The target is an HK97 gp10 family phage protein from Syntrophorhabdus sp. PtaU1.Bin153.

Target sequence: MSRIDFWDVKPLNQEIMRNGMKRLRKAGGVVKSKARSKCPVGTLSRPMYKTGRYAGQYWTARDAGALKKSIRVVEKHGGEAGGYITIRAGQLEIRVYSGTAKVYYAQIVEFYTPYLRPALNASKSRILSIMQNG

Starting binder: MKKLEEIEKDFKKKQNEWIIPLLKEKVKKKGPNPSPEEQKEIAKEVIKEMLKLLAEHLYLTIGGFLEEE

Folding the sequences together gives this model.
């Protein structure tokens, strides 16, 4: 009889997955908070198109703070709209999204006034610490 | 979005590839029939080591943005 016969790995896998996802959720929360703090809200610095047939046109956020409010942690893959940060640990994954179908200008804002990329860069060591220690 | 059973299957397959050699090593150290207390200790050690391995395979990316036309 192998030692596996007296040791059911399914509960062990589930506990590892549960703990790993708990850490990823915490890391996602850190990134979400940092991204929201860096996200511009209804300012003149709102991006405008630089190239293409719409060059020189401003986008407007009629609902101030809508982009900031759209920043959220998403645990499952799917048809979420927007830009995102992916935090992957082995095969476990979580994402922090910015934008929705209604808040379509998340990409444009990131191009002119970055908030996701700086949030990720500022959070890297904290994310690692969370994944290592809880 | 992947179905729940697909996610569980993929995760279980990959984690079993890492967990089983680690379990074999830990049980070998304690003997072929560890006590319930020894089994709990082995389980805690395996969970700790697997969470450490997850942290060692940490990847951070940005995606979903479209380029300008």
């Amino acid at each position: 009889m192998s030692r596996i016969d007296f040791w059911d790995v399914k509960p062990l896998n589930q506990e590892i997955m549960r703990n790993g996802m708990k850490r990823l959720r915490k890391a996602g929360g850190v990134v979400k908070s940092k991204a929201r703090s860096k996200c511009p809200v209804g300012t003149l610095s709102r991006p405008m198109y630089k190239t293409g047939r719409y060059a020189g046109q401003y986008w407007t956020a009629r609902d101030a703070g809508a982009l900031k409010k759209s920043i959220r942690v998403v645990e499952k893959h799917g048809g979420e709209a927007g830009g995102y940060i992916t935090i992957r640990a082995g095969q476990l994954e979580i994402r922090v999204y910015s934008g929705t179908a209604k808040v379509y200008y998340a990409q444009i804002v990131e191009f002119y006034t970055p908030y996701l990329r700086p949030a990720l860069n500022a959070s890297k060591s904290r994310i690692l610490s969370i994944m290592q220690n809880g | 979005m992947k179905k729940l059973e697909e996610i569980e299957k993929d995760f279980k397959k990959k984690q079993n590839e890492w967990i089983i050699p680690l379990l074999k090593e830990k049980v070998k150290k304690k003997g072929p029939n560890p006590s319930p207390e020894e089994q709990k200790e082995i389980a805690k050690e395996v969970i700790k080591e697997m969470l450490k391995l997850l942290a060692e395979h940490l990847y951070l990316t940005i995606g979903g943005f479209l380029e300008e036309e």

All structures and outcomes here are computed predictions, not experimental measurements.

Q: In the binder's second helix, A43 rests against target W7 and V46 against target L12. Does A43->Q/V46->I cost any predicted binding?

A: No, predicted binding holds, and the starting binder remains the parent, the best design so far. Q43 reaches target L12 as well as W7, while I46 only grazes L12, so a small gain may offset a small loss.

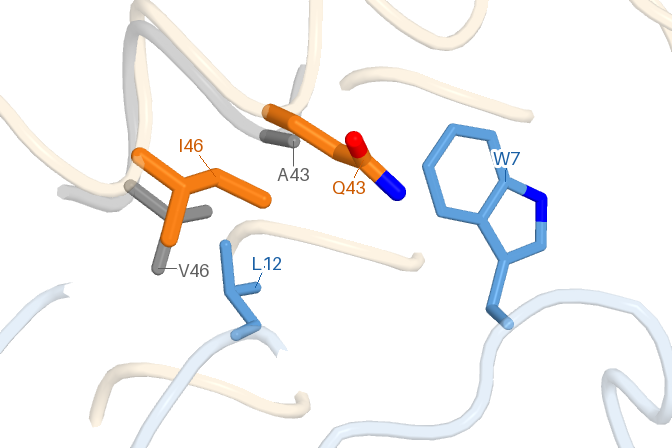
A43->Q/V46->I beside target W7 and L12, with old side chains gray, new ones orange and target residues blue. These views use one predicted model apiece and draw its polar contacts as dashes; only those that persist from model to model count as bonds in the text.

Q: Binder F11 touches target M17, strand residue I62 meets target L116 and R117, and loop residues P32 and L66 make little or no contact. Does F11->D/P32->K/I62->L/L66->E outperform the parent in predicted binding?

A: No, it underperforms. The binder shifts, D11 loses contact, L62 moves to target Q107 and E110, and binder F65 leaves target G83 and Q107. Replacing hydrophobic side chains with charges may contribute, but no single cause is isolated.

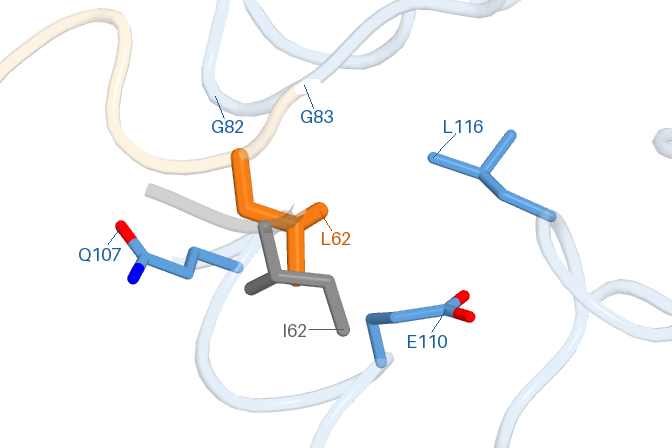
I62->L near target Q107, E110 and L116, with the old binder overlaid on the new pose.

Q: Binder I19 contacts target V9, and F65 contacts target G83, Q107, E110 and L116; K26 and E68 are free. Does I19->Y/K26->Y/F65->I/E68->N bring stronger predicted binding?

A: No, it matches the parent, which stays. Y19 hydrogen-bonds to the target's V9 backbone and adds L12 and I16, but I65 only brushes the target. These effects may cancel.

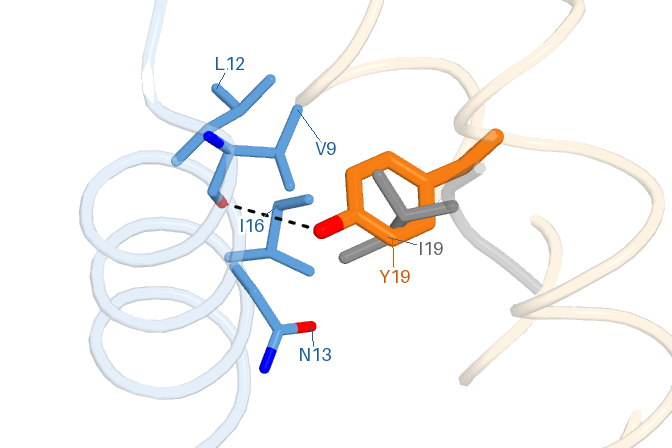
I19->Y among target V9, L12, N13 and I16.

Q: Binder L58 lies against target I127, L128 and M131, Q15 grazes the target around N13, and K24 and K40 are free. My colleague expects Q15->E/K24->E/K40->H/L58->V to bind more poorly. Do the predictions agree?

A: No, predicted binding is comparable, and the parent stays. E24 picks up target I4. V58 loses target I127 but keeps L128 and M131, suggesting that a smaller hydrophobic residue suffices.

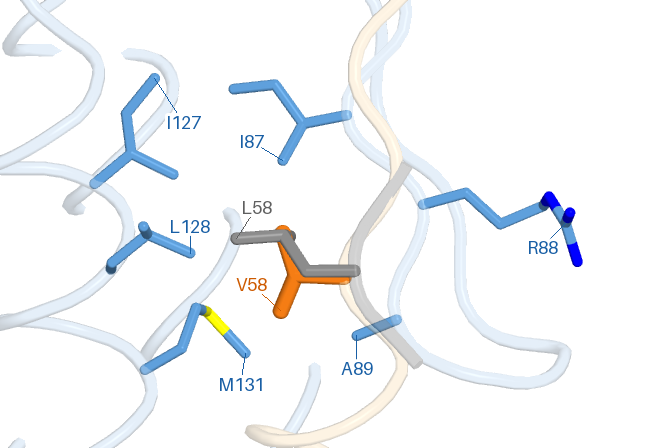
L58->V beside target I127, L128 and M131.

Q: Binder N16 hydrogen-bonds to target N13, and L54, in the second helix, touches target A89. Is predicted binding enhanced by N16->I/L54->Y?

A: Yes, and this mutant becomes the parent. I16 has no steady contact, whereas Y54 spans target I16, G20, A89 and L92. The ring probably helps by filling space beside the small glycine and alanine, though it is not tested alone.

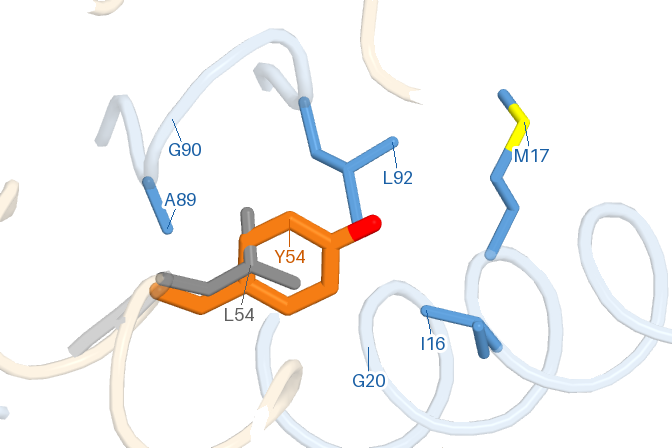
L54->Y among target I16, G20, A89 and L92.

Q: In the binder's strand, T61 pairs its backbone with target T86, and I62 now touches target R117 and L120. Does T61->F/I62->L cost any predicted binding?

A: No, it gains, and both substitutions are carried forward. F61 keeps the backbone pairing and adds packing against T86, while L62 settles among target I85, L116 and R117. Closer packing along the strand is a plausible reason. Binder E8 also gains a salt bridge to target R88.

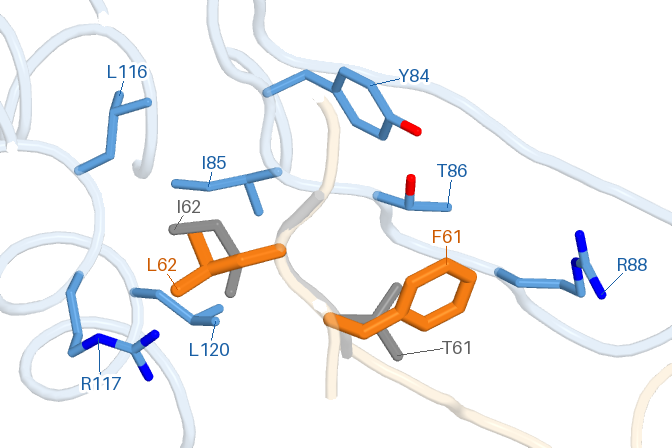
T61->F/I62->L near target I85, T86, L116 and R117.

Q: Binder A43 now just grazes target L12, and Y59 pairs its backbone with target R88. Is it correct that A43->E/Y59->K is predicted to outperform the parent?

A: No, it is on par and is set aside. E43 hydrogen-bonds to target W7 and lies against W7 and L12. K59 touches target L128, but its backbone pairing goes, as does that of binder H57 with target G90. A looser strand may offset the helix's gain.

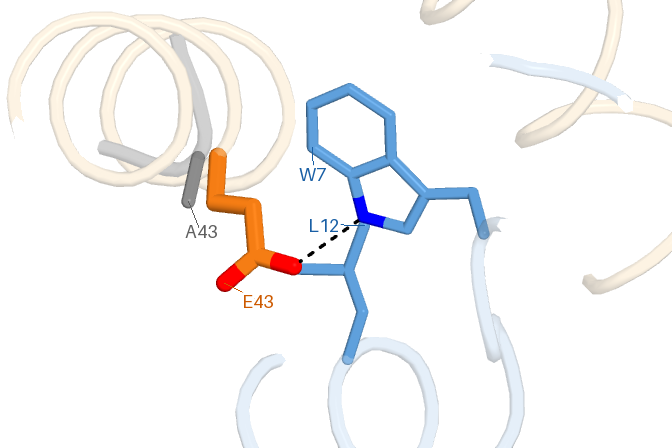
A43->E beside target W7 and L12.

Q: Binder K12 touches target Q91, F61 and G63 pair with target T86 and Y84, and L62 sits among target I85, L116 and R117. Does K12->R/F61->L/L62->F/G63->L bring stronger predicted binding?

A: No, it weakens sharply. R12 and L61 keep their contacts, but F62 retains only R117, and L63 touches Y84 without the backbone bond. Extra bulk at 62 and 63 may keep the strand from seating.

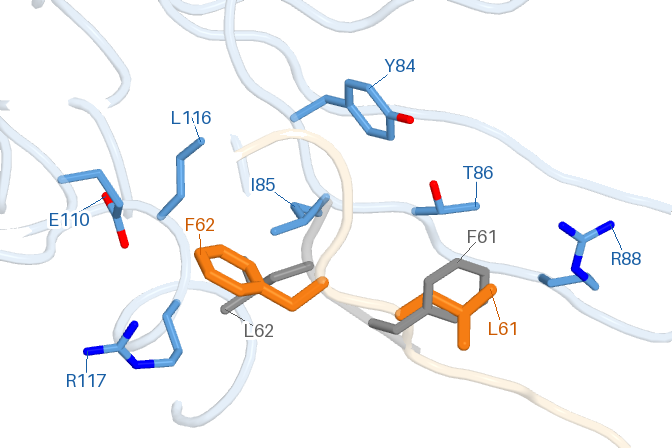
F61->L/L62->F near target I85, T86, L116 and R117.

Q: Binder E8 forms a salt bridge with target R88, A43 grazes target L12, and K24 and E69 are free. Is my colleague right that E8->K/K24->E/A43->E/E69->Q has poorer predicted binding?

A: No, it is predicted to bind more strongly and becomes the parent. K8 bridges to target E93 and packs against Q91 and R88 despite the arginine's like charge, while binder E5 takes over the R88 bridge. E24 and E43 hydrogen-bond to target S2 and W7, and Q69 stays free. Better charge pairing may explain the gain, but the credit cannot be divided.

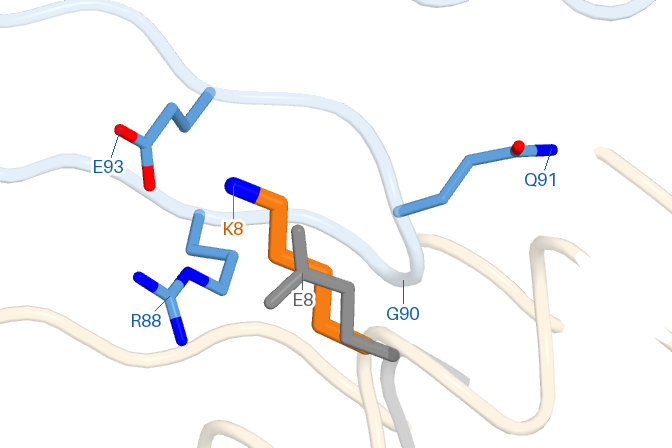
E8->K near target R88, Q91 and E93.

Q: Binder I20 grazes target I4. In the second helix, M50 touches target I16, L51 target N19 and R23, and A55 target M131 and Q132. Is predicted binding enhanced by I20->L/M50->V/L51->Q/A55->Y?

A: No, it is greatly diminished. L20 meets target V9, V50 and Y55 keep their partners, and Q51 trades its packing for a hydrogen bond to the target's I16 backbone. That trade, or crowding at 55, could be responsible.

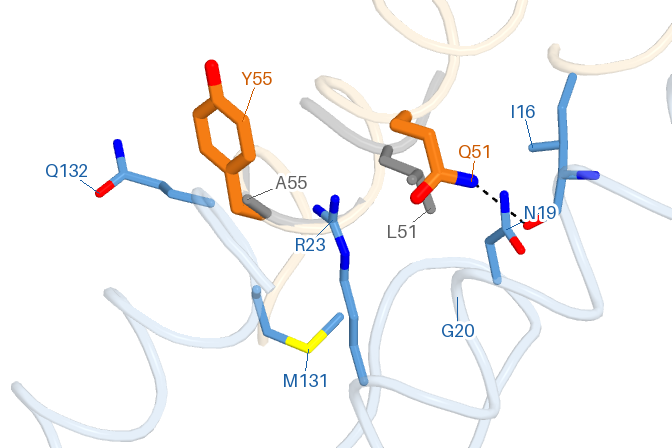
L51->Q/A55->Y near target I16, N19, R23, M131 and Q132.

Q: Binder Q15 hydrogen-bonds to target N13 and Q91, and I47 lies along target L12, E15, I16 and N19. Does Q15->H/I47->T cost any predicted binding?

A: Yes, a great deal. H15 keeps only N13, T47 loses L12 and E15, and the salt bridges from binder E5 and K8 disappear. A small polar threonine probably covers this largely hydrophobic helix face poorly, though H15 may share the blame.

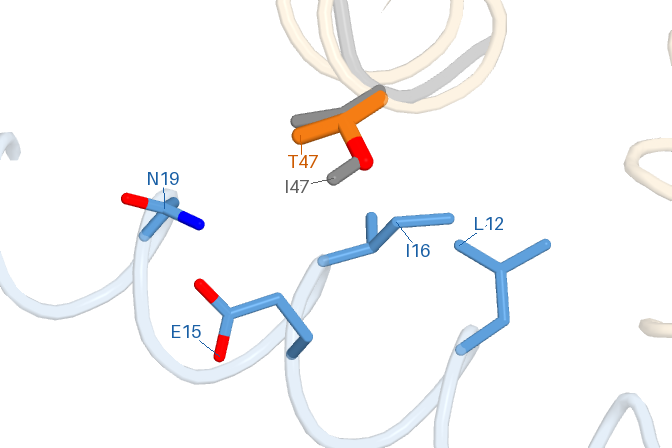
I47->T beside target L12, E15, I16 and N19.

Q: Binder F11 touches target G90 and Q91, L58 and L62 occupy their hydrophobic patches around target L128 and I85, and E68 is free. Does F11->Y/L58->E/L62->G/E68->D outperform the parent in predicted binding?

A: No, it falls far short. Y11 keeps only G90, E58 loses contact, and G62 merely skims the target. D68 gains a hydrogen bond to target Y84 and a salt bridge to R95, which apparently cannot make up for both leucines.

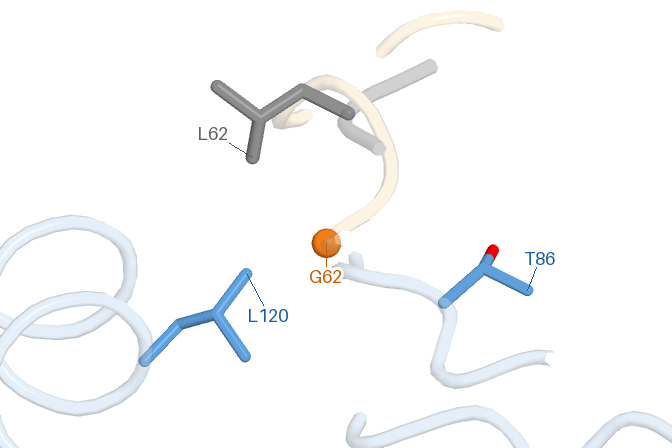
L62->G near target T86 and L120, with the old binder overlaid on the new pose.

Q: Binder Y54 contacts target I16, G20, A89, G90 and L92, and L62 contacts target I85, L116 and R117. Does Y54->F/L62->A bring stronger predicted binding?

A: No, it is much weaker. F54 keeps everything except G90, while A62 only brushes its neighbours. The missing leucine bulk is the likelier cause.

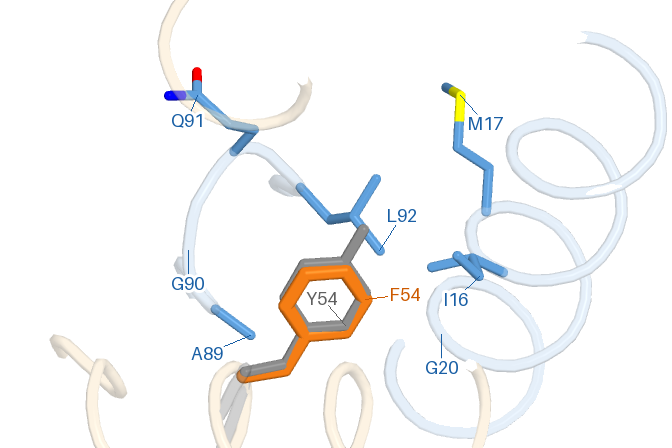
Y54->F among target I16, G20, A89, G90 and L92.

Q: In the binder's first helix, K12 touches target Q91, and V27 touches target I4 and W7. My colleague expects K12->E/V27->T to bind more poorly. Do the predictions agree?

A: Yes, predicted binding falls. E12 leaves Q91, T27 moves to target R3, and binder E5 loses its bridge to target R88. Either the reversed charge or a hydroxyl beside the hydrophobic I4 and W7 could be the cause.

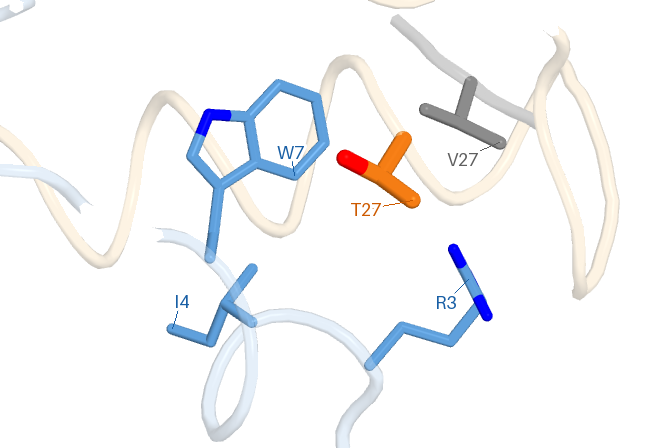
V27->T near target R3, I4 and W7.

Q: Binder F11 rests on target G90 and Q91, and L23 nestles among target I4, W7 and L12. Is predicted binding enhanced by F11->E/L23->K?

A: No, it is greatly diminished. E11 has no steady contact, and K23 keeps only W7. Both substitutions put a charge where a hydrophobic side chain packed, which likely makes burial costly.

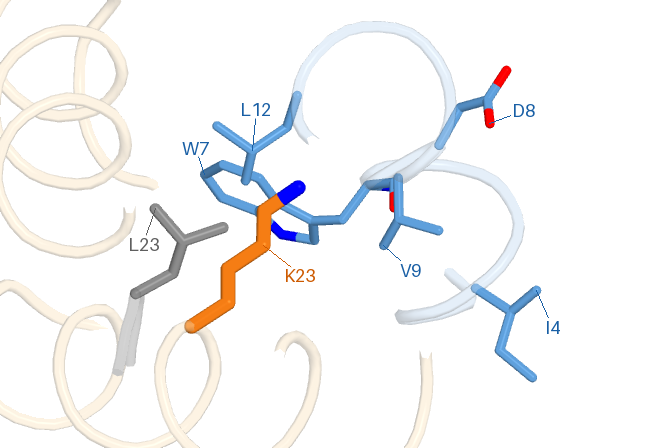
L23->K near target I4, W7 and L12.

Q: Binder Q15 hydrogen-bonds to target N13 and Q91, and L51 lies against target N19 and R23. Does Q15->Y/L51->Y cost any predicted binding?

A: Yes, the loss is large. Y15 keeps the N13 bond and packs against target M17 and Q91, while Y51 adds hydrogen bonds to the target backbone at I16 and G20. These contacts do not explain the drop, although the salt bridges lost by binder E5 and K8 suggest the rings disturb the fit.

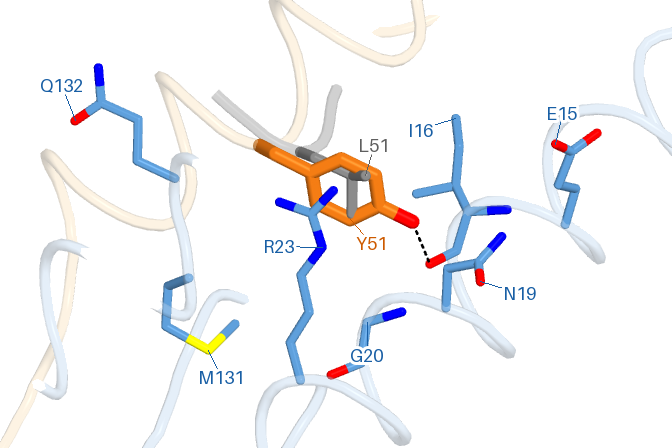
L51->Y among target I16, N19, G20 and R23.

Q: Binder E43 hydrogen-bonds to target W7 and touches L12, and Y54 sits between target I16 and L92. Is it correct that E43->K/Y54->F is predicted to outperform the parent?

A: No, it is on par, and the parent stays. K43 keeps only L12, and F54 again loses just target G90. The W7 bond and the tyrosine hydroxyl both seem dispensable, which points to L62->A as the cause of the earlier Y54->F/L62->A loss.

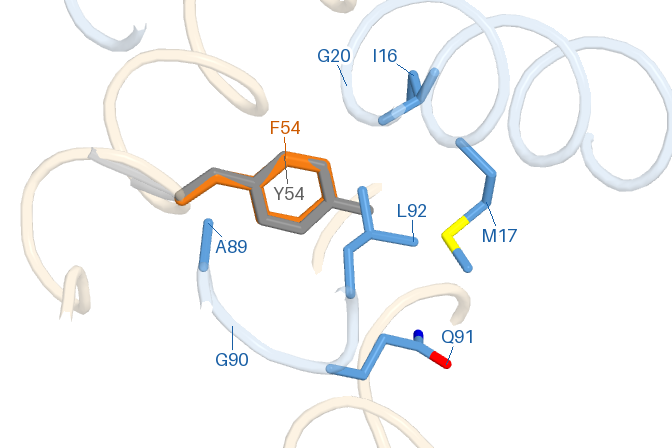
Y54->F beside target I16, G20, A89 and L92.

Q: Binder K12 touches target Q91, while E24 hydrogen-bonds to target S2 and touches I4. Does K12->V/E24->A bring stronger predicted binding?

A: No, it matches the parent and is not kept. V12 still reaches Q91, and A24 only grazes I4. Neither the positive charge at 12 nor the S2 bond appears essential.

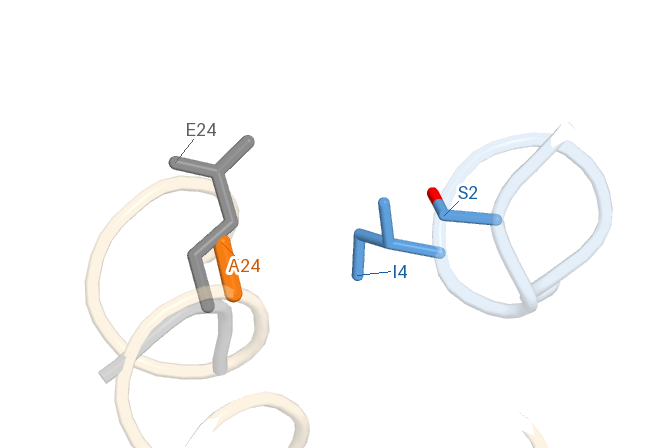
E24->A near target S2 and I4.

Q: Binder E24 contacts target S2 and I4, and strand residue L60 contacts target I87, L120, K124 and I127. Is my colleague right that E24->D/L60->S has poorer predicted binding?

A: No, it is comparable, so the parent stays. D24 skims I4, and S60 keeps only I87 and L120. The contacts do not explain why losing this leucine is tolerated.

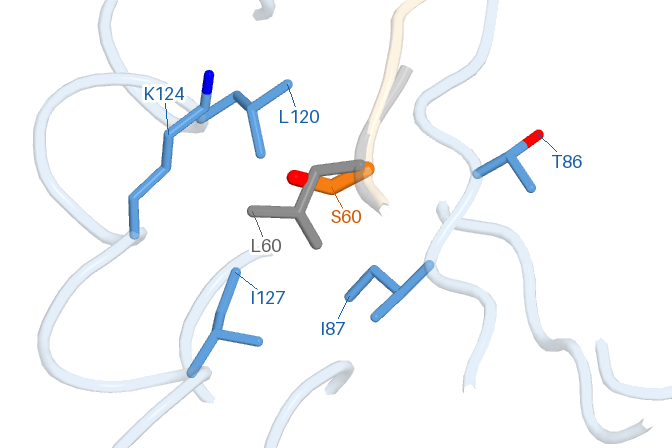
L60->S near target I87, L120, K124 and I127.

The best design overall is the parent carrying E8->K/N16->I/K24->E/A43->E/L54->Y/T61->F/I62->L/E69->Q. It is predicted to bind far better than the starting binder, with a confidently modelled interface.

Final binder: MKKLEEIKKDFKKKQIEWIIPLLEEKVKKKGPNPSPEEQKEIEKEVIKEMLKLYAEHLYLFLGGFLEEQ

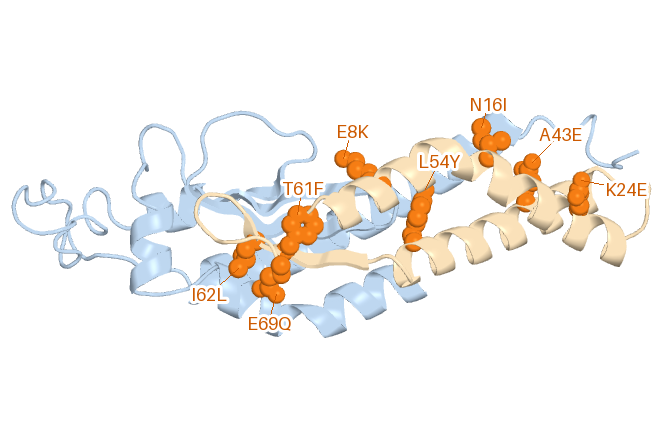
The final complex, with the target pale blue, the binder pale orange and side chains that differ from the start as orange spheres.

The predictions favor a binder whose strand pairs with the target's Y84, T86 and R88 through binder positions 63, 61 and 59, while its helices cover the target's W7, L12 and I16. Along the strand, they favor glycine at 63, phenylalanine at 61, leucine at 62 and a hydrophobic residue at 58. In the helices, they favor an aromatic ring at 54 and aliphatic side chains at 23, 27, 47 and 51, with E5 and K8 facing target R88 and E93. Binder positions 24, 43 and 60 are more forgiving.

Most of this is inferred from combined substitutions. On that evidence, avoid charges at binder positions 11, 23 and 58, polar residues at 27 and 47, rings at 15 and 51, and a tiny or aromatic residue at 62. Added hydrogen bonds do not appear to make up for disrupted hydrophobic packing.